# Editing a minibinder against a bacterial MOSC domain-containing protein

Our target is a MOSC domain-containing protein from bacteria.

Target sequence: MKTIRDLNKPPQIEGRVEVIVVRGSPRESARTVASTMALAGIGLAEDRLGQRGEAELSTRQVTLIQAEHLDVIASLARVDQVDPVGLRRNLVVSGINLLALKNARLQVGDALLEIVGPCQPCSRMEETIGPGGYAAMRGHGGMTARVITTGSISVGDIVKAEP

Starting binder sequence: GVAAALNDPALTEEDKRVFRFLYKEATYYLDLVRAVIESGDRSPENEDDLLDLLDDAYDVFNEMDYYFQYISPYAMDVLYELMDELAELLASR

The predicted pose of the binder on its target:
């Protein structure tokens, strides 16, 4: 008989990297890239989170959001779509349930990440998404992670939980 | 305060390193928020900058909360003081 713990084990389902978003400094606009390097203990090479002193102490080296949750947010906020560039999330991934992976390791392309905890929506979600955007994003705002193993990440790469 | 948090016997040396890092990050963003507010500049560009800095500060507060909420009540007291300081800055506008 399967226990609840057995039912919560990471499935052998493959997801995909759909979008990679970086912002090099607080005052720069976010932008999408086709590929990047995830650096162990640091974060994404082109991203401001990894450029902070002592970044290896952070539990927020990379942020991820499910592509499916962008659709949920859009539906709840009554807009046609949500542009991931404005959401302050690095990786948009599809086909895998990040919430089931808290404290689990996630292979993303050639990199290995450790999922840490939920990433809260920011105050600008009303401006970015529209009226009701902050509330629509609660519970669907994604997860923070650490980079365990350096590796490249490209749009289209396989995402899967490490057993 | 900070001294009470760093002397909390529940914290490992690694926890203290994380606490010092996050506290430094939080005060850095609070100082930037204070500077923008004290400038008196209400231009759209500065209002956008303020919102970004607030989001950065809240991200650090959330990281502190997540890390320490079940470990150290003294570290949590420091977080609440930082949150109160931010609230006072915003109220001063």
């Amino acid at each position: 008989m399967k226990t609840i713990r057995d039912l919560n084990k990471p499935p052998q389902i493959e997801g995909r990297v759909e979008v990679i978003v970086v912002r090099g400094s607080p005052r720069e606009s976010a932008r999408t890239v086709a590929s990047t390097m995830a650096l162990a203990g640091i974060g994404l090479a082109e991203d401001r989170l990894g450029q902070r002193g002592e970044a290896e102490l952070s539990t927020r080296q990379v942020t991820l959001i499910q592509a499916e949750h962008l659709d949920v947010i859009a539906s709840l906020a009554r807009v046609d779509q949500v542009d991931p560039v404005g959401l302050r999330r690095n990786l948009v991934v599809s086909g895998i349930n990040l919430l089931a992976l808290k404290n689990a390791r996630l292979q993303v392309g050639d990199a290995l990440l450790e999922i840490v905890g939920p990433c809260q929506p920011c105050s600008r979600m009303e401006e970015t998404i529209g009226p009701g955007g902050y509330a629509a994003m609660r519970g669907h705002g994604g997860m923070t992670a650490r980079v365990i193993t350096t590796g490249s990440i490209s749009v289209g790469d396989i995402v899967k939980a490490e057993p | 305060g900070v001294a009470a948090a760093l002397n909390d016997p529940a914290l490992t040396e690694e926890d203290k390193r994380v606490f010092r890092f996050l506290y430094k990050e939080a005060t850095y963003y609070l100082d930037l928020v204070r500077a923008v507010i004290e400038s008196g500049d209400r231009s759209p560009e500065n209002e956008d900058d303020l919102l970004d800095l607030l989001d950065d500060a809240y991200d650090v507060f959330n990281e502190m909360d997540y890390y320490f909420q079940y470990i150290s009540p003294y570290a949590m007291d420091v977080l609440y003081e930082l949150m109160d300081e931010l609230a006072e800055l915003l109220a001063s506008r």

Every structure and binding effect we discuss is a model's prediction, and none is an experimental measurement.

## Round 1: F21N

Bottom line on F21N: much poorer predicted binding than the starting design, our first template. In the binder's second helix, Phe21 rests against the target's Glu54, Leu57 and Ser58. Asparagine is smaller and polar, so it probably covers this patch poorly. The variant cannot be placed reliably on the target, and we keep phenylalanine.

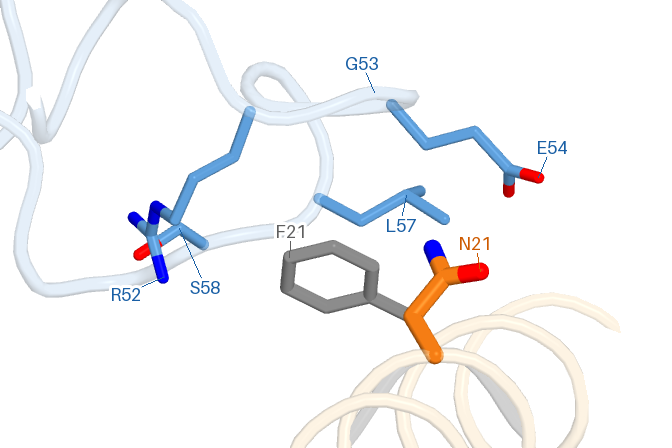
F21N is overlaid on the template's pose near target Glu54, Leu57 and Ser58, with the old side chain gray, the new one orange and target residues blue. Throughout, dashed lines are the polar contacts of just the one model drawn; some don't hold up in repeat predictions, and the text doesn't count them.

## Round 2: F21Y

In silico, F21Y should lower affinity for the target. Tyrosine keeps the ring and adds only a hydroxyl, which may be costly to bury near target Leu57. That remains an inference, because the variant's position is uncertain. The template stays.

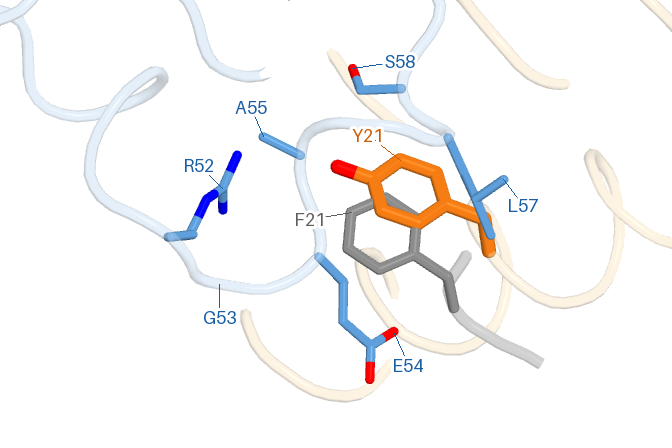
F21Y appears beside target Glu54, Leu57 and Ser58.

## Round 3: L51Y+D56A+E63W

As far as binding the target goes, L51Y+D56A+E63W is predicted to be detrimental. We are now on the binder's third helix. In the template, Leu51 leans on target Arg124, Asp56 forms salt bridges with target Arg48 and Arg88, and Glu63 hydrogen-bonds to target Ser58 and Thr59. Losing the acids plausibly hurts, but with simultaneous edits and no dependable complex, we cannot assign blame. We keep none of them.

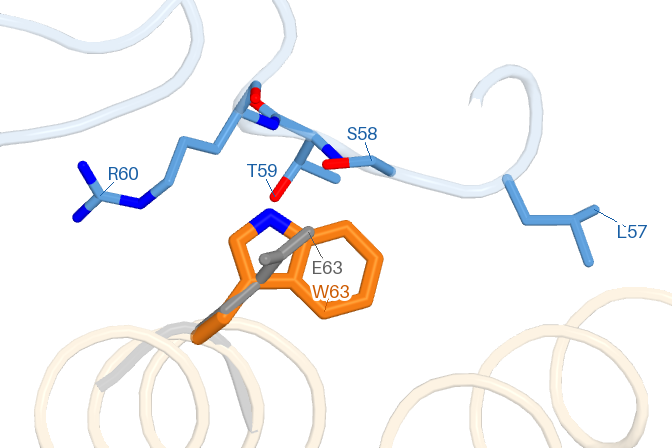
E63W is overlaid on the template's pose near target Ser58, Thr59 and Arg60.

## Round 4: Y58E

Bottom line on Y58E: improved predicted binding. On the binder's third helix, Tyr58 has no consistent partner. Glutamate lies against target Cys122 and hydrogen-bonds to both the backbone and side chain of target Ser123. Those bonds apparently outweigh the salt bridges lost elsewhere, from binder Glu25 to target Arg52 and from binder Asp48 to target Arg124. This becomes our template.

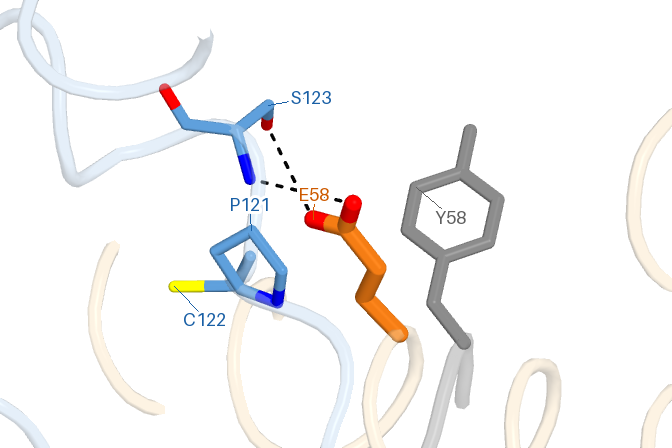
Y58E is shown with target Pro121, Cys122 and Ser123.

## Round 5: D56Y

In silico, D56Y should sharply lower affinity. In our current template, Asp56 pairs with the target's Arg23, Arg48 and Arg88. Tyrosine removes the negative charge and adds a bulky ring, probably a poor match for that positive cluster. No trustworthy arrangement emerges, and aspartate stays.

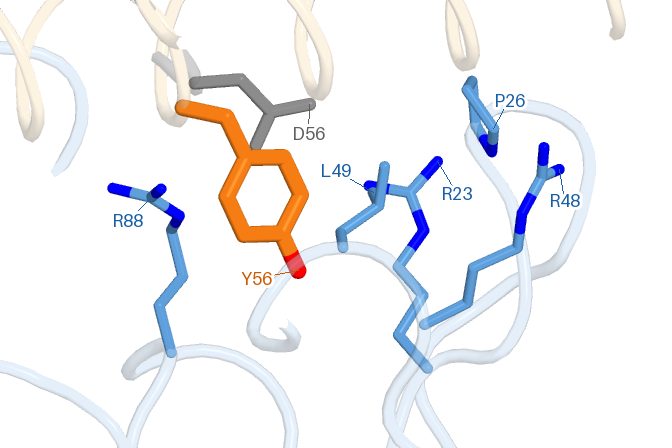
D56Y appears among target Arg23, Arg48 and Arg88.

## Round 6: D59W

As far as predicted binding goes, D59W is highly detrimental. One helical turn along, binder Asp59 makes salt bridges with target Arg60 and Arg88. We cannot tell where this variant would sit, but tryptophan has no charge to replace those interactions and may crowd the site. We leave it behind.

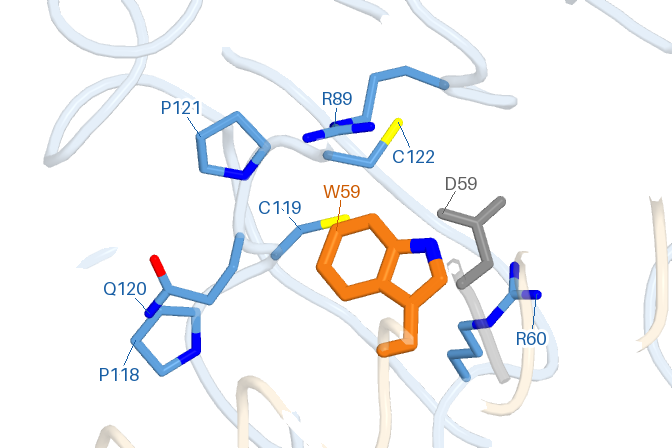
D59W is shown near target Arg60, Gln120 and Cys122.

## Round 7: Y28Q+D56T+D59F

Bottom line on Y28Q+D56T+D59F: much poorer predicted binding. Tyr28, on the binder's second helix, only grazes target Pro26, whereas binder Asp56 and Asp59 engage the target's arginines. Removing both acids is the likely problem, although the edits are not separated and the new contacts are uncertain. The template stands.

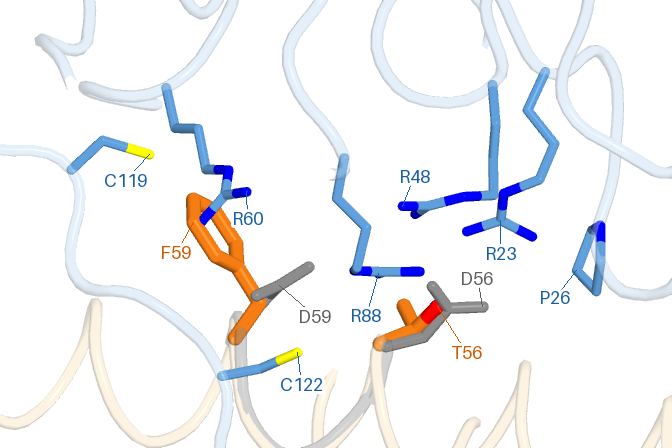
D56T and D59F are overlaid on the template's pose near target Arg48, Arg60 and Arg88.

## Round 8: D59E

In silico, D59E should not appreciably alter affinity. The longer acid preserves the salt bridges to target Arg60 and Arg88, adds one to target Arg48 and touches target Cys122. Binder Glu25 and Glu63 also gain bridges, to target Arg52 and Arg60 respectively. Notice that the extra contacts bring no clear advantage; perhaps having the charge is enough. We keep Asp59.

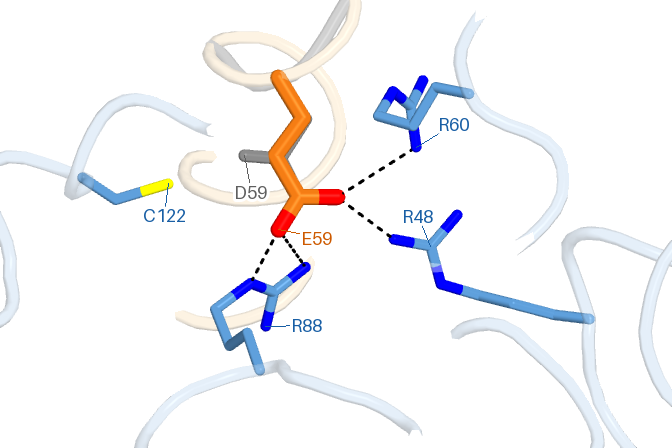
D59E appears with target Arg48, Arg60, Arg88 and Cys122.

## Round 9: D55A

As far as binding the target goes, D55A is predicted to be highly beneficial. Asp55, on the binder's third helix, presses against target Arg88, Cys122 and Arg124, forming a salt bridge with the last. Alanine gives up Arg124 but retains the other packing. Meanwhile, salt bridges form from binder Asp48 to target Arg124 and from binder Asp52 to target Arg88. A small side chain may let its neighbors pair more comfortably. This is our new template.

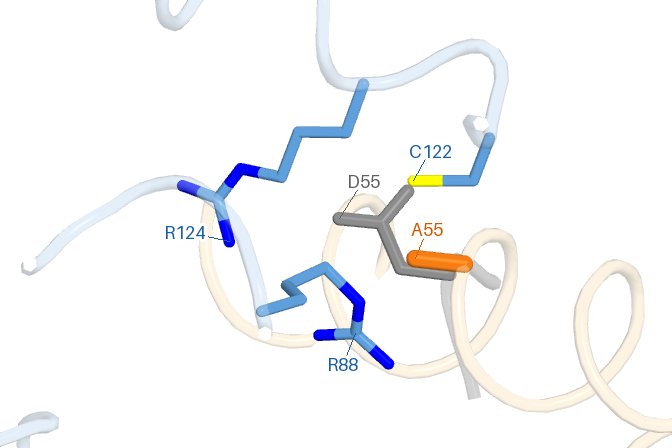
D55A is shown against target Arg88, Cys122 and Arg124.

## Round 10: D59T

Bottom line on D59T: far poorer computed binding. Threonine still touches target Arg60, but the salt bridges to target Arg60 and Arg88 disappear. Binder Asn62 also loses target Gln120, and binder Tyr66 loses its hydrogen bond to target Val116. Gains elsewhere, including binder Leu32 against target Pro26, do not compensate. With only glutamate tolerated among the replacements tried, we infer that charge matters here, and Asp59 stays.

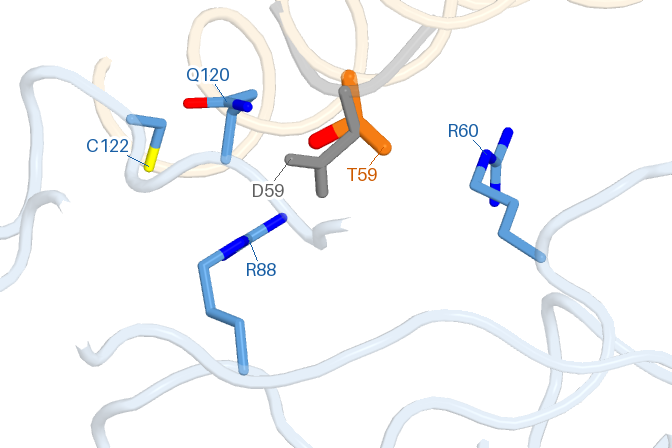
D59T appears near target Arg60, Arg88 and Gln120.

## Round 11: E25Y+D52E+E63W

In silico, E25Y+D52E+E63W should greatly lower affinity. In the template, Glu25 touches target Arg52, Asp52 bridges to target Arg88 and Arg124, and Glu63 hydrogen-bonds to target Ser58 and Thr59. The variant finds no convincing placement. Tryptophan might disrupt those hydrogen bonds, but as in round 3, we see it only alongside other edits. The template is unchanged.

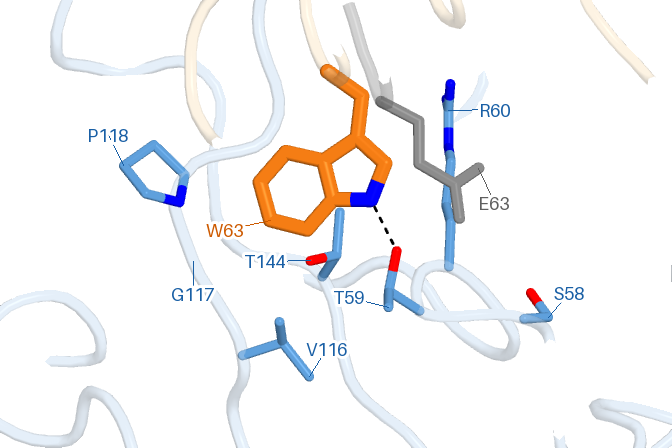
E63W is shown with target Ser58, Thr59 and Arg60.

## Round 12: D52E

As far as predicted binding goes, D52E alone is essentially neutral. Glutamate keeps the bridges to target Arg88 and Arg124, packs against the latter and reaches target Arg23 too. This suggests that the previous round's loss involves the other edits or their combination. The template retains Asp52.

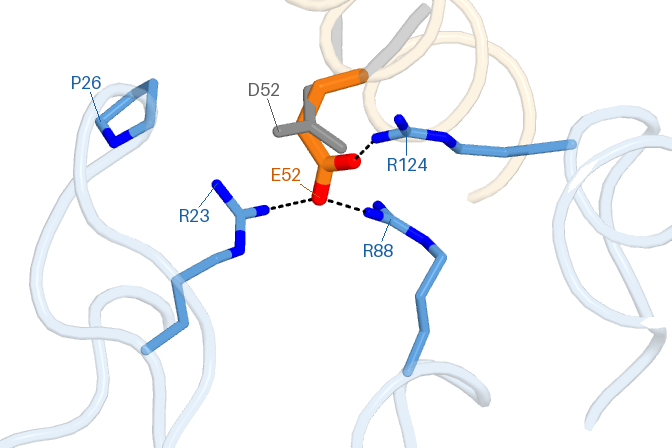
D52E appears among target Arg23, Arg88 and Arg124.

## Round 13: K24R

Bottom line on K24R: predicted binding is about the same. Lys24, on the binder's second helix, makes no lasting contact. Arginine hydrogen-bonds to the backbone of target Gly53 and forms a salt bridge with target Glu54. The cost of shedding water and immobilizing a long side chain may cancel the gain. Lysine stays.

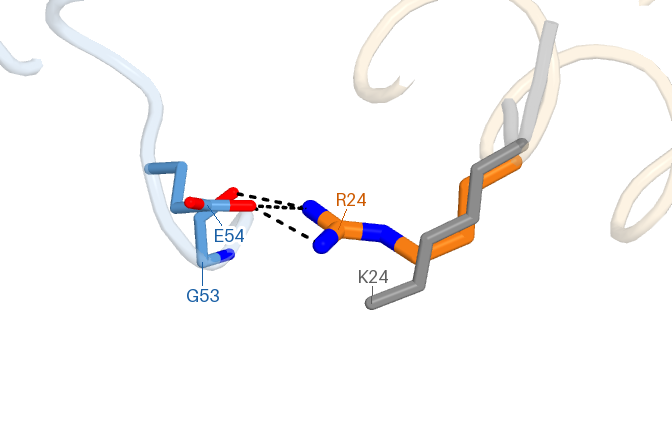
K24R is shown beside target Gly53 and Glu54.

## Round 14: A55L

In silico, A55L should lower affinity substantially. Leucine touches target Arg88 and Cys122 just as alanine does, but look at the neighbors. Binder Asp48 loses its bridge to target Arg124, and binder Asp52 loses its bridges to target Arg88 and Arg124. Extra bulk probably displaces those arginines, which fits round 9. We keep alanine.

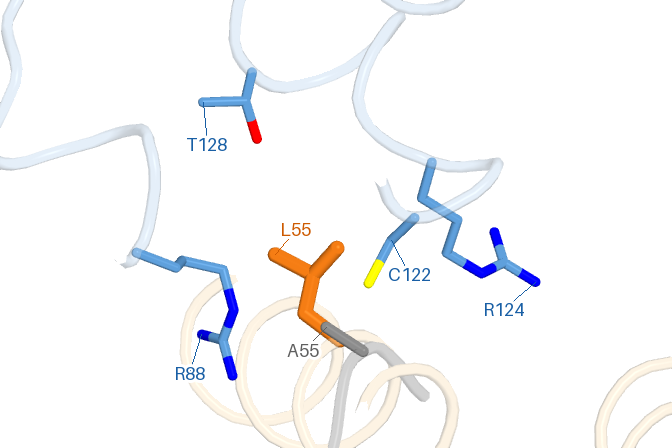
A55L appears against target Arg88, Cys122 and Arg124.

## Round 15: D49Y+D52E+L54V

As far as binding the target goes, D49Y+D52E+L54V is expected to be beneficial. All three edits lie on the binder's third helix. Where Asp49 only brushes target Arg27, tyrosine lies against target Pro26 and Arg27. Binder Glu52 keeps the bridges to target Arg88 and Arg124 and adds target Arg23 and Arg48. Binder Val54 lightly touches target Ser123, where leucine has no regular contact.

Binder Asn46 and Asn62 also gain hydrogen bonds, to target Arg27 and the backbone of target Pro121 respectively. Since D52E alone changes little, the gain seems to need at least one companion edit. All three enter the template.

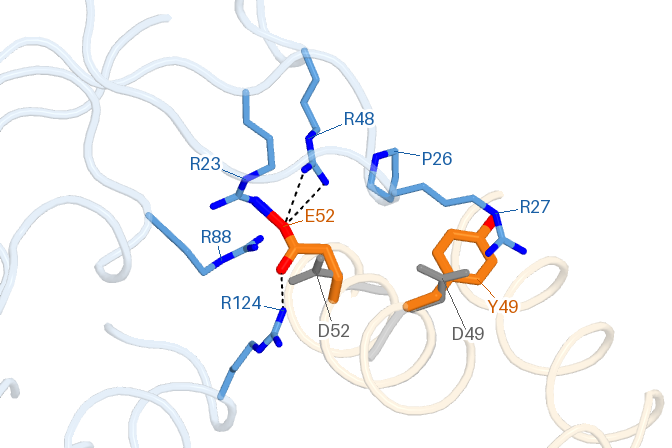
D49Y and D52E are shown with target Arg23, Pro26, Arg27, Arg48, Arg88 and Arg124.

## Round 16: F21K

Bottom line on F21K: poorer predicted binding. Lysine maintains packing against target Glu54 and Leu57 but loses target Ser58. Taken with asparagine and tyrosine, this suggests a preference for a broad, wholly nonpolar side chain. Phenylalanine stays.

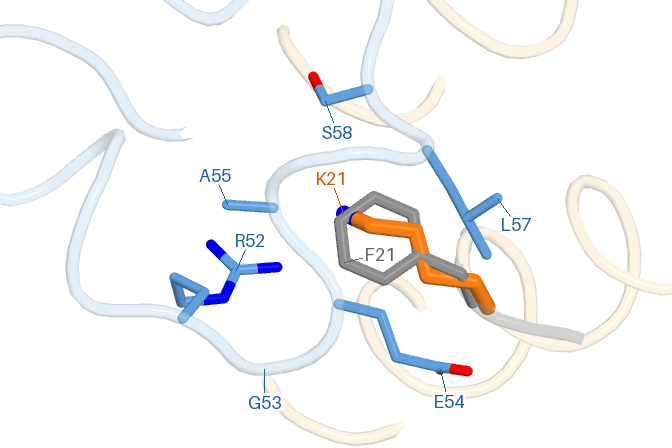
F21K appears beside target Glu54, Leu57 and Ser58.

## What this target wants from a binder

Our best design is the template from round 15, carrying D49Y+D52E+L54V+D55A+Y58E. It is predicted to bind far better than the start, with a confidently modelled interface.

Final binder sequence: GVAAALNDPALTEEDKRVFRFLYKEATYYLDLVRAVIESGDRSPENEDYLLELVADAEDVFNEMDYYFQYISPYAMDVLYELMDELAELLASR

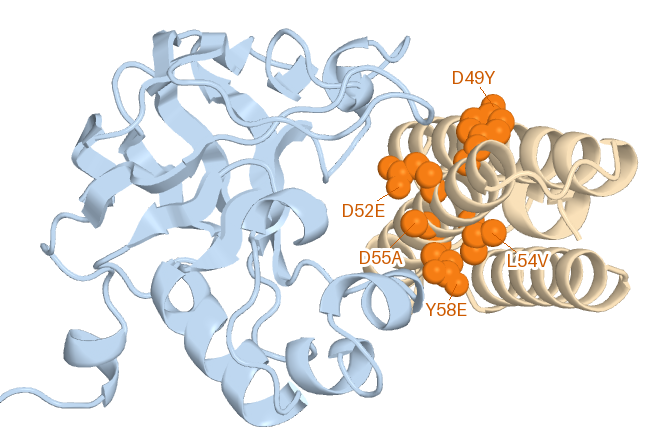
The whole final complex shows the target in pale blue, the binder in pale orange and the side chains that differ from the start as orange spheres.

So what do the predictions favor? First, an acidic third helix facing the target's arginines, particularly at binder positions 56 and 59, supported by 48 and 52. Either acid serves at 52 and 59. Second, a small residue at 55, with glutamate at 58 to hydrogen-bond to target Ser123. Third, phenylalanine at 21 against target Leu57.

The best model also places binder Tyr49 on target Pro26 and Arg27, binder Glu63 at target Ser58 and Thr59, and binder Tyr66 at target Val116, though no round isolates their contributions.

The predictions argue against uncharged replacements at 56 or 59, bulk at 55 and polar groups at 21. They also caution us against assuming that an extra salt bridge makes a better binder.